The target is an OB domain-containing protein: MDTITRFSLLSIVLGLTGLYFISNLEPELVKISEIDKTYLNKIVSTSGKVRNLYISNSSTLFLVLEENGKKIDVVMFRASNINLGKGDYVLVKGEVCLYKNKLEIIAREIKKL

The starting binder is an antibody Fv: VH: QVQLQESGPGLVAPSQSLSITCTVSGFSLTFYDVNWVRQPPGKGLEWLGMIWDDGATSYNSALKSRLSISKDNSKSQVFLKMNSLHTDDTARYYCARSESDNMDYWGQGTTLTVSS VL: DIVLTQSPASLSASVGETVTITCRASGNVYSWLAWYQQKQGKSPQLLVYYGSNLADGVPSRFSGSGSGTQYSLKINSLQPDDFGSYYCQHTFSLPFTFGGGTKLEIK

Predicted starting complex, target first:
């Protein structure tokens, strides 16, 4: 195996290794109390207990999460097969948005912990 | 000032049903949750369940089949019902207010004895 | 269900001593852990919530600490009024179980 072939294989391995690590990066884990307008349009991970839960006729899930006395609204469109209830502790990944002068998260993923 | 007071039957026969009333004052049941906790004589605390401010309920899974919690917001009353009583259900029963699941105000408790 | 194991089950101490009570959870409770004090013949009273926040009216000689699965309640300079039973409770997930308790007695 010549020198050019060895460098080419090494570059492929480093590239694939880099893609593997990037694909496994999680969004910044941020406490509900720390989510402010500096996070607008950013993807975050946050955790909290389900205070309120409602699923609309259009399969939109609405949650209120609570941690240490602070609350945030979470919305997930096209939510199906959701097995969540009041009092469950969840990890939410989603985009921070502003709705009617109130911060909310448009969730991409919700995981019961 | 926040107060909770439990009232119950005191003595009940095995296999019968329990009904305890928690009467609250100084806060609205539409803004706070109420928990039920029991303590057998000389033993520790056992969480039984709760009713949320919106009327939803959550129960200790070990007792869920026998428990029912309800409330009447206009009367400021929370009700605990337990079916199929055993002598092991002998305990002091408390109701407690919570906000964010921290029970900051407790009633004095009422003693239930399950005995033939 | 998350099981809370308190240690020690009982201890004796003198007025003026500092004691520490521990609470170990069978899984991460993410600081959703509270401490309650129960004096003989009385209702429980909240001391600490969310791992380390003191409840209103609780003297600063009480402190809570910990994270994950390990939590502690420390009582500095014990006073006569501190003797009784102490319970941890988690509110991370249902059911909101209590620890087995720690009885603190005067030596």
């Amino acid at each position: 195996m010549d020198t050019i072939t060895r460098f080419s294989l090494l570059s492929i391995v480093l590239g694939l290794t880099g893609l593997y690590f990037i694909s496994n990066l999680e969004p910044e884990l941020v406490k509900i109390s720390e989510i402010d307008k500096t996070y607008l349009n950013k993807i975050v991970s946050t955790s909290g207990k389900v205070r309120n839960l409602y699923i609309s006729n259009s399969s939109t899930l609405f949650l209120v999460l609570e941690e240490n006395g602070k609350k945030i609204d979470v919305v997930m469109f096209r939510a199906s097969n959701i097995n969540l209830g009041k009092g469950d502790y969840v990890l939410v990944k989603g985009e921070v948005c502003l709705y009617k002068n109130k911060l909310e998260i448009i969730a991409r993923e919700i995981k019961k912990l | 000032q926040v107060q909770l007071q439990e009232s119950g039957p005191g003595l009940v026969a095995p296999s019968q049903s329990l009904s305890i009333t928690c009467t609250v004052s100084g806060f609205s049941l539409t803004f706070y949750d109420v928990n039920w906790v029991r303590q057998p004589p000389g033993k520790g605390l056992e969480w039984l369940g709760m009713i949320w401010d919106d009327g939803a309920t959550s129960y200790n899974s070990a007792l869920k089949s026998r428990l029912s919690i309800s409330k009447d917001n206009s009367k400021s009353q929370v009700f605990l019902k337990m079916n199929s009583l055993h002598t092991d259900d002998t305990a002091r029963y408390y109701c407690a207010r919570s906000e964010s699941d921290n029970m900051d105000y407790w009633g004095q408790g009422t003693t239930l004895t399950v005995s033939s | 269900d998350i099981v809370l194991t308190q240690s020690p089950a009982s201890l004796s101490a003198s007025v003026g001593e500092t004691v520490t009570i521990t609470c170990r959870a069978s899984g991460n409770v993410y600081s959703w852990l509270a401490w309650y004090q129960q004096k003989q013949g009385k209702s429980p009273q909240l001391l600490v919530y969310y791992g380390s926040n003191l409840a209103d009216g609780v003297p600063s000689r009480f402190s809570g600490s910990g994270s994950g699965t390990q939590y502690s309640l420390k009582i500095n300079s014990l006073q006569p009024d501190d003797f009784g039973s102490y319970y941890c409770q988690h509110t991370f997930s249902l059911p909101f179980t209590f620890g087995g308790g720690t009885k603190l007695e005067i030596k």

The site on the target comprises strand residues K49, V50, R51, N52, E66, E67, G87, Y89 and L113, plus loop residues N68 and K86. It offers basic and acidic side chains alongside a small hydrophobic patch. All structures and binding outcomes here are computer predictions, with nothing measured in the laboratory.

Residues are numbered sequentially along each chain, without an antibody numbering scheme. Each trial edits the best design so far, called the reference, which is initially the starting Fv.

## Trial 1

Were the binder to carry light-chain F96->S, how would it fare against the target?

Prediction: Likely worse than the reference. F96, in CDR-L3, only grazes target K49, yet with serine the binder cannot be placed reliably. The ring may support neighbouring binder loops in a way that a small polar side chain cannot. F96 stays.

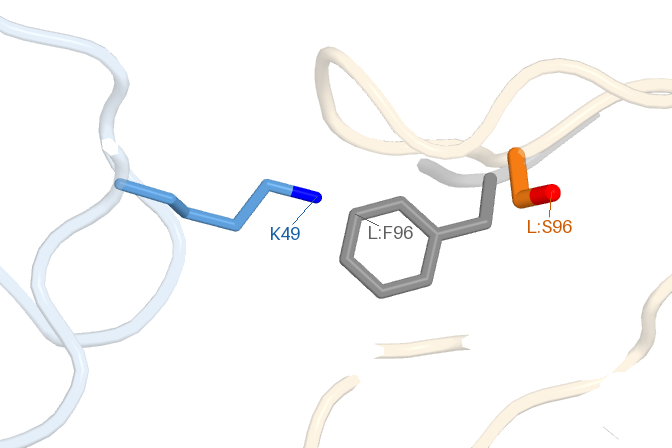
Light-chain F96->S beside target K49, with the old side chain gray, the new one orange and the target blue. These views use one predicted model apiece and draw its polar contacts as dashes; the text goes by what most predictions agree on, which may be fewer bonds.

## Trial 2

Should light-chain V29->I be considered a gain-of-binding edit?

Prediction: No, it is expected to lose a great deal of binding. V29, in CDR-L1, has no consistent target contact, and the variant's placement is uncertain, so contacts do not explain the loss. The extra carbon may disturb the loop carrying light-chain Y30 and W32, which both meet the target. V29 is kept.

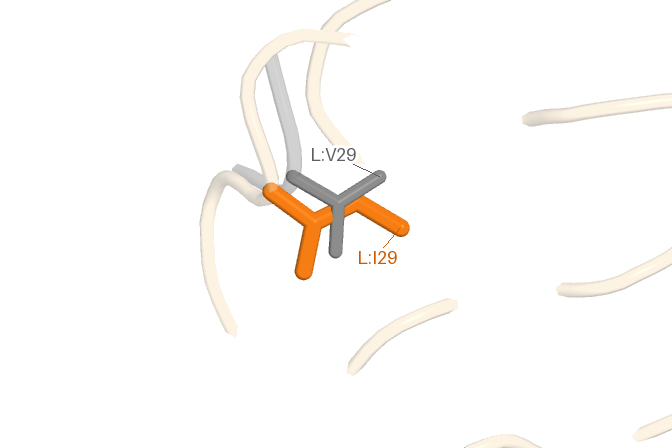
Light-chain V29->I, with no target residue near enough to draw.

## Trial 3

Up, down, or flat: binding after heavy-chain D101->E?

Prediction: Sharply down. D101, in CDR-H3, forms a salt bridge with target K49, while the glutamate variant has no dependable bound structure. Glutamate keeps the charge but adds a methylene, suggesting that reach matters as well as charge. The edit is dropped.

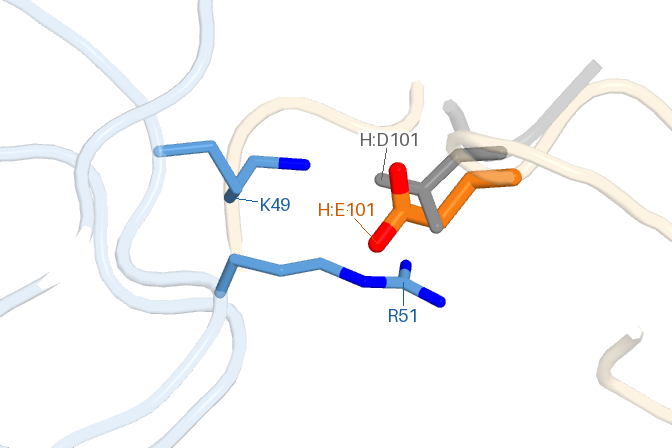
Heavy-chain D101->E with target K49 and R51.

## Trial 4

Does the light-chain F92->V variant bind the target less well than the reference?

Prediction: Yes, far less well. F92, in CDR-L3, rests against target Y89 and L113, the hydrophobic patch. With valine, no convincing complex emerges. Although hydrophobic, this short, branched side chain may fail to reach the patch. The reference is unchanged.

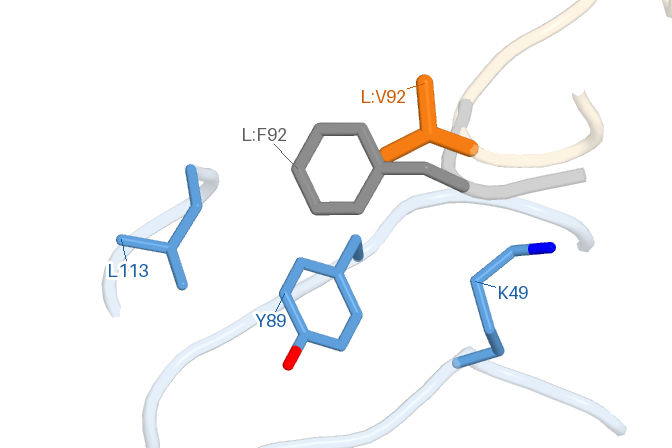
Light-chain F92->V with target K49, Y89 and L113.

## Trial 5

Is light-chain F92->W likely to make the binder stickier toward the target?

Prediction: No, likely much less sticky. Phenylalanine's fit against target Y89 and L113 gives way to an uncertain binding arrangement. Tryptophan offers more hydrophobic surface, but its rigid double ring may be too bulky for the space. The edit is set aside.

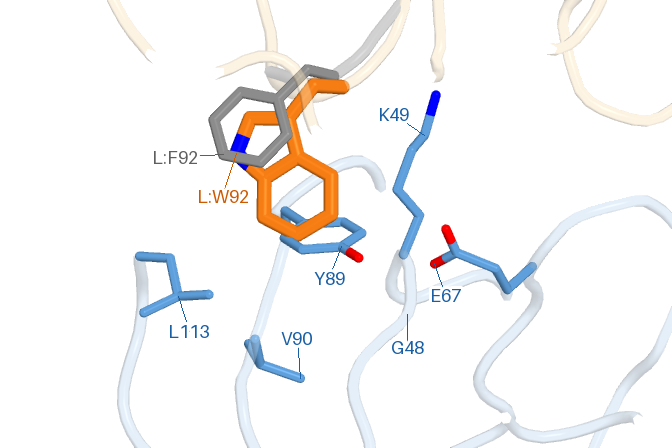
Light-chain F92->W laid onto the reference pose, with target residues including K49, E67, Y89 and L113.

## Trial 6

Were the binder to carry heavy-chain D53->W, how would it compare with the reference?

Prediction: Likely far worse. D53, in CDR-H2, makes a salt bridge with target R51, and the tryptophan variant cannot be positioned with confidence. A large neutral ring cannot pair with arginine as an acid does, and it may also crowd the loop. D53 remains.

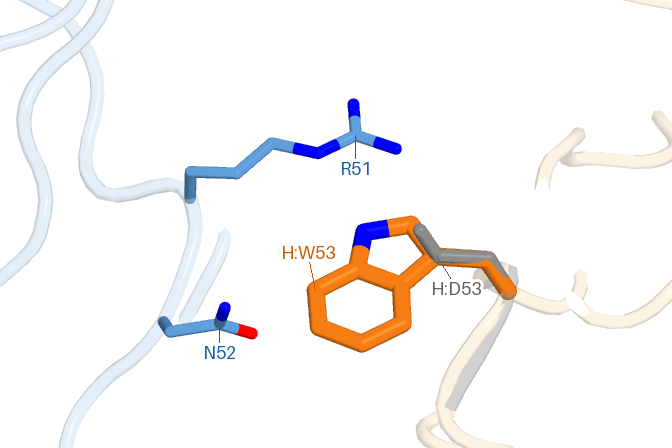
Heavy-chain D53->W laid onto the reference pose, with target R51 and N52.

## Trial 7

Should light-chain T91->I be considered a gain-of-binding edit?

Prediction: No, modelled binding falls steeply. T91, in CDR-L3, has a backbone hydrogen bond with target K49, whereas isoleucine leaves the complex poorly defined. A side-chain swap need not break a backbone bond, so the effect may be indirect, with added bulk or the missing hydroxyl shifting the loop. T91 is retained.

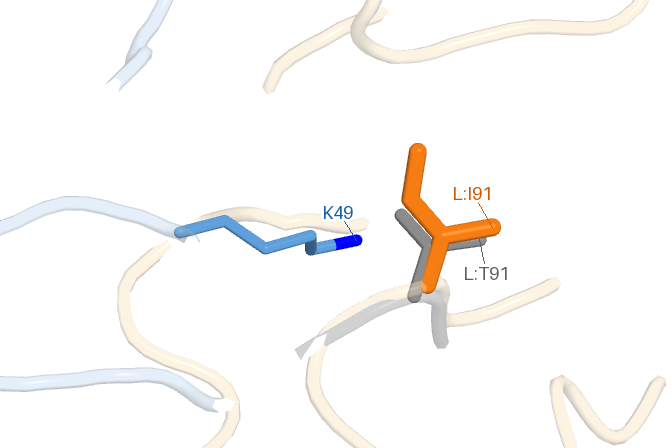
Light-chain T91->I with target K49.

## Trial 8

Up, down, or flat: binding after light-chain F92->Y?

Prediction: Down, by a wide margin. Tyrosine adds only a hydroxyl to the ring that lies against target Y89 and L113, yet no reliable placement results. That hydroxyl may lack room, or be buried without a hydrogen-bond partner. The reference is still the starting Fv.

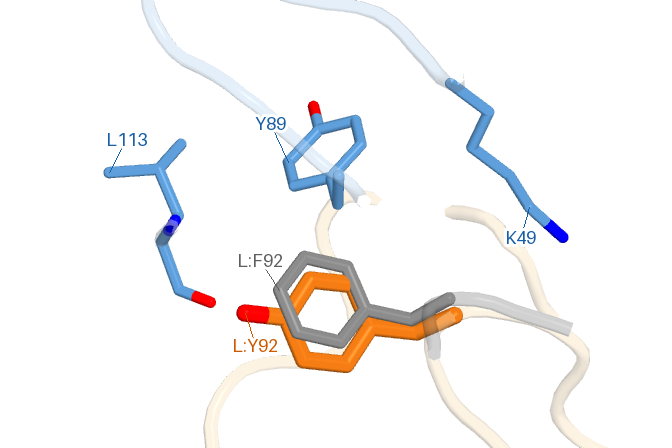
Light-chain F92->Y with target K49, Y89 and L113.

## Trial 9

Does the heavy-chain S98->A variant bind the target less well than the reference?

Prediction: No, it is expected to bind better. Neither residue at this CDR-H3 position touches the target consistently. Elsewhere, heavy-chain D53 gains a salt bridge with target K86, while heavy-chain A56 loses contact with that lysine. Removing the hydroxyl may let the loops settle differently, though the contacts do not establish a cause. A98 is carried forward into the new reference.

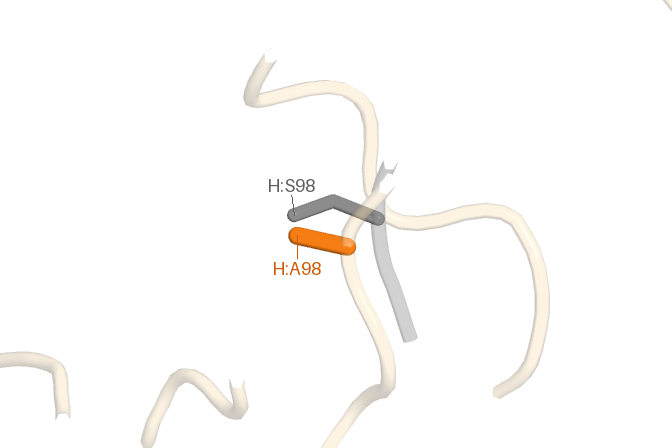
Heavy-chain S98->A, with no target residue near enough to draw.

## Trial 10

Is light-chain Y50->W likely to make the binder stickier toward the target?

Prediction: No, likely far less sticky. Y50, in CDR-L2, hydrogen-bonds to target E67 and nestles against both E67 and N68. How the tryptophan variant would sit is unclear. It remains aromatic, but probably cannot reproduce the geometry of tyrosine's hydroxyl and smaller ring. Y50 stays.

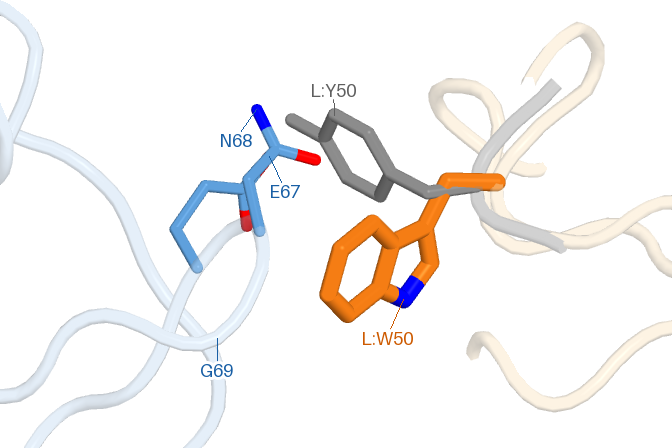
Light-chain Y50->W with target E67, N68 and G69.

## Trial 11

Were the binder to carry light-chain F92->M, how would it fare against the target?

Prediction: Likely better than the reference. Phenylalanine contacts target Y89 and L113, while methionine keeps only Y89, so the gain does not come from touching more residues. Given the losses with valine, tryptophan and tyrosine, a plausible reading is that a flexible, unbranched, nonpolar side chain reaches the patch with less strain. M92 joins heavy-chain A98 in the reference.

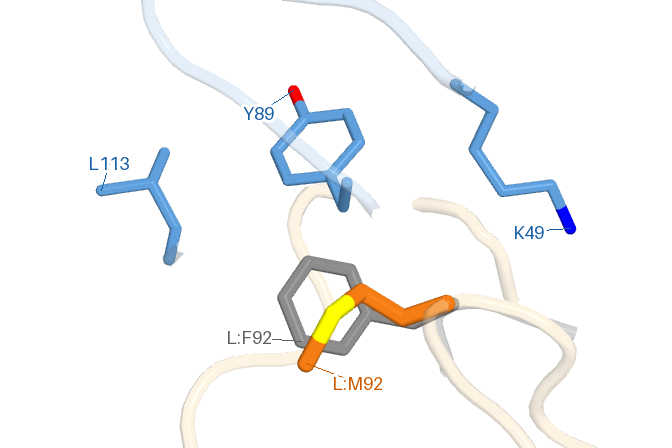
Light-chain F92->M with target K49, Y89 and L113.

## Trial 12

Should light-chain W32->E be considered a gain-of-binding edit?

Prediction: No, it is expected to lose binding. In the reference, W32 of CDR-L1 lies across target K49, E67 and Y89 and hydrogen-bonds to E67. Glutamate still touches K49 and Y89 and adds a salt bridge to K49, while light-chain M92 picks up target L113. However, the interactions with E67 disappear. The new charge pair apparently cannot replace the broad ring, and target E67 may repel the added acid. W32 is kept.

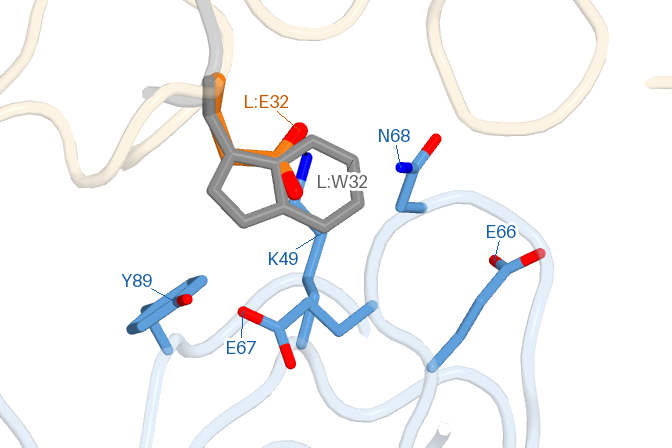
Light-chain W32->E with target K49, E66, E67, N68 and Y89.

## Trial 13

Up, down, or flat: binding after light-chain N53->L?

Prediction: Steeply down. N53, in CDR-L2, hydrogen-bonds to target N68, and with leucine the binder finds no well-defined position. Leucine is similar in size but lacks the amide, which suggests that this target loop needs a polar partner. The edit is dropped.

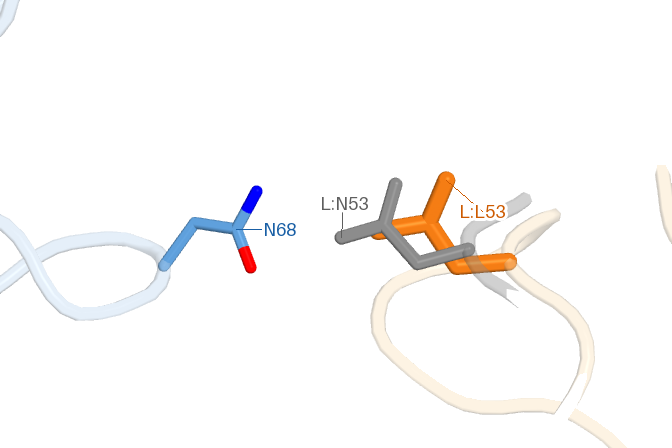
Light-chain N53->L with target N68.

## Trial 14

Does the light-chain M92->D variant bind the target less well than the reference?

Prediction: Yes, much less well. Methionine leans on target Y89, whereas aspartate yields no trustworthy complex. A short, charged side chain is costly to remove from water and probably covers the hydrophobic patch poorly, even with target K49 nearby. M92 remains.

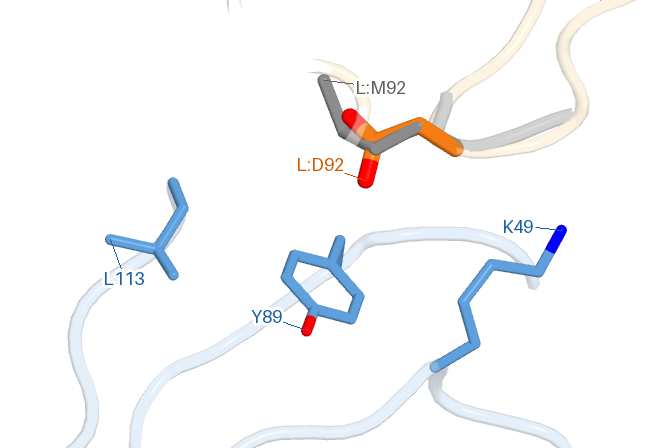
Light-chain M92->D laid onto the reference pose, with target K49, Y89 and L113.

## Trial 15

Is light-chain L94->F likely to make the binder stickier toward the target?

Prediction: Yes, likely stickier. L94, in CDR-L3, just brushes target K86, and phenylalanine lightly touches both K86 and G87. Meanwhile, heavy-chain A56 regains contact with target K86, and heavy-chain D101 loses a salt bridge to target R51 that it has in the reference. The larger ring may fill space at the edge of the interface, but such faint contacts explain the gain only in part. F94 becomes part of the reference.

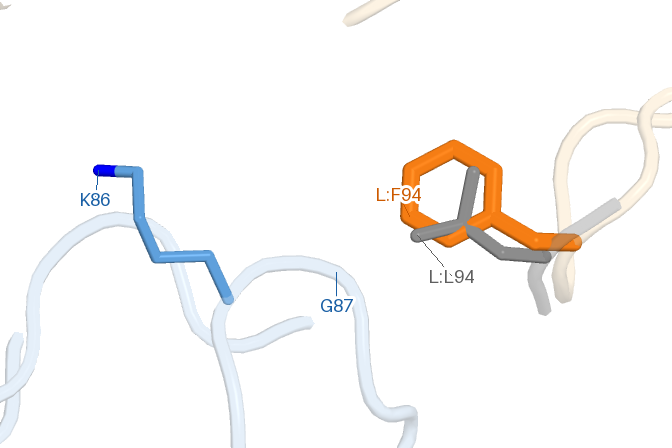
Light-chain L94->F with target K86 and G87.

## Trial 16

Were the binder to carry heavy-chain S100->Y, how would it fare against the target?

Prediction: Likely far worse than the reference. S100, in CDR-H3, hydrogen-bonds to target E66. Tyrosine instead spreads over target E66, G69 and K71 and hydrogen-bonds to the backbone of G69. The wider footprint apparently does not make up for losing the bond to E66 or for accommodating a bulky ring. S100 is retained.

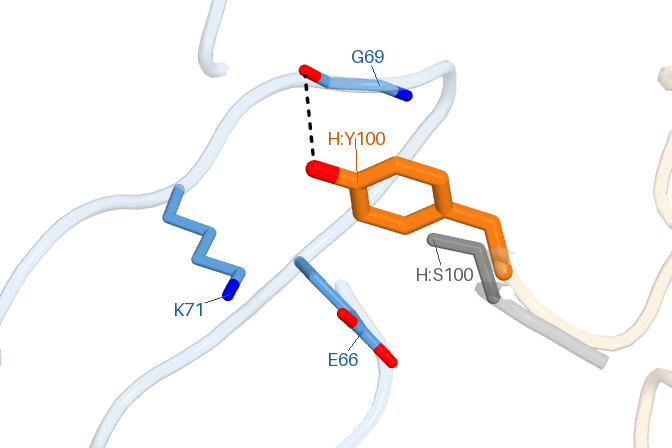
Heavy-chain S100->Y with target E66, G69 and K71.

## The resulting design

The best design carries heavy-chain S98->A + light-chain F92->M + light-chain L94->F. It is predicted to bind far better than the starting Fv, and its interface is modelled with confidence.

Its sequence is: VH: QVQLQESGPGLVAPSQSLSITCTVSGFSLTFYDVNWVRQPPGKGLEWLGMIWDDGATSYNSALKSRLSISKDNSKSQVFLKMNSLHTDDTARYYCARAESDNMDYWGQGTTLTVSS VL: DIVLTQSPASLSASVGETVTITCRASGNVYSWLAWYQQKQGKSPQLLVYYGSNLADGVPSRFSGSGSGTQYSLKINSLQPDDFGSYYCQHTMSFPFTFGGGTKLEIK

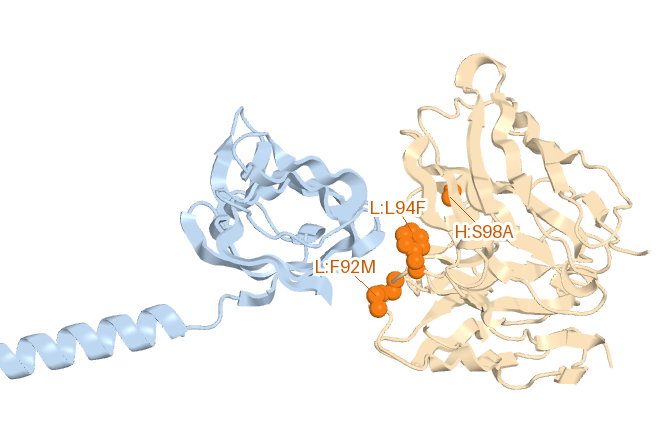
The whole final complex, with the target pale blue, the binder pale orange and the side chains that differ from the start as orange spheres.

## What this target wants

The predictions favor short acids facing the target's basic residues: heavy-chain D33 and D53 at R51, D54 at K86, and D101 at K49. Heavy-chain W52 adds an aromatic surface against target R51, K86 and G87. Of these binder positions, only D53 and D101 are tested, so the case for the others rests on modelled contacts.

Around target E66, E67 and N68, they favor hydrogen-bonding partners of fitting size: heavy-chain S100, light-chain Y50 and light-chain N53, respectively. The broad ring of light-chain W32 links this region to target K49 and Y89. Against Y89, which light-chain Y30 also contacts, light-chain position 92 does best with flexible, nonpolar methionine, followed by phenylalanine. In supporting positions, the preferred residues are heavy-chain A98 and light-chain V29, T91, F94 and F96.

The predictions argue against lengthening heavy-chain D101, replacing hydrogen-bonding or charged partners with bulkier or greasier side chains, and putting acids at light-chain 32 or 92. Fit appears to matter more than the extent of contact, and even one added carbon or hydroxyl can carry a large predicted cost.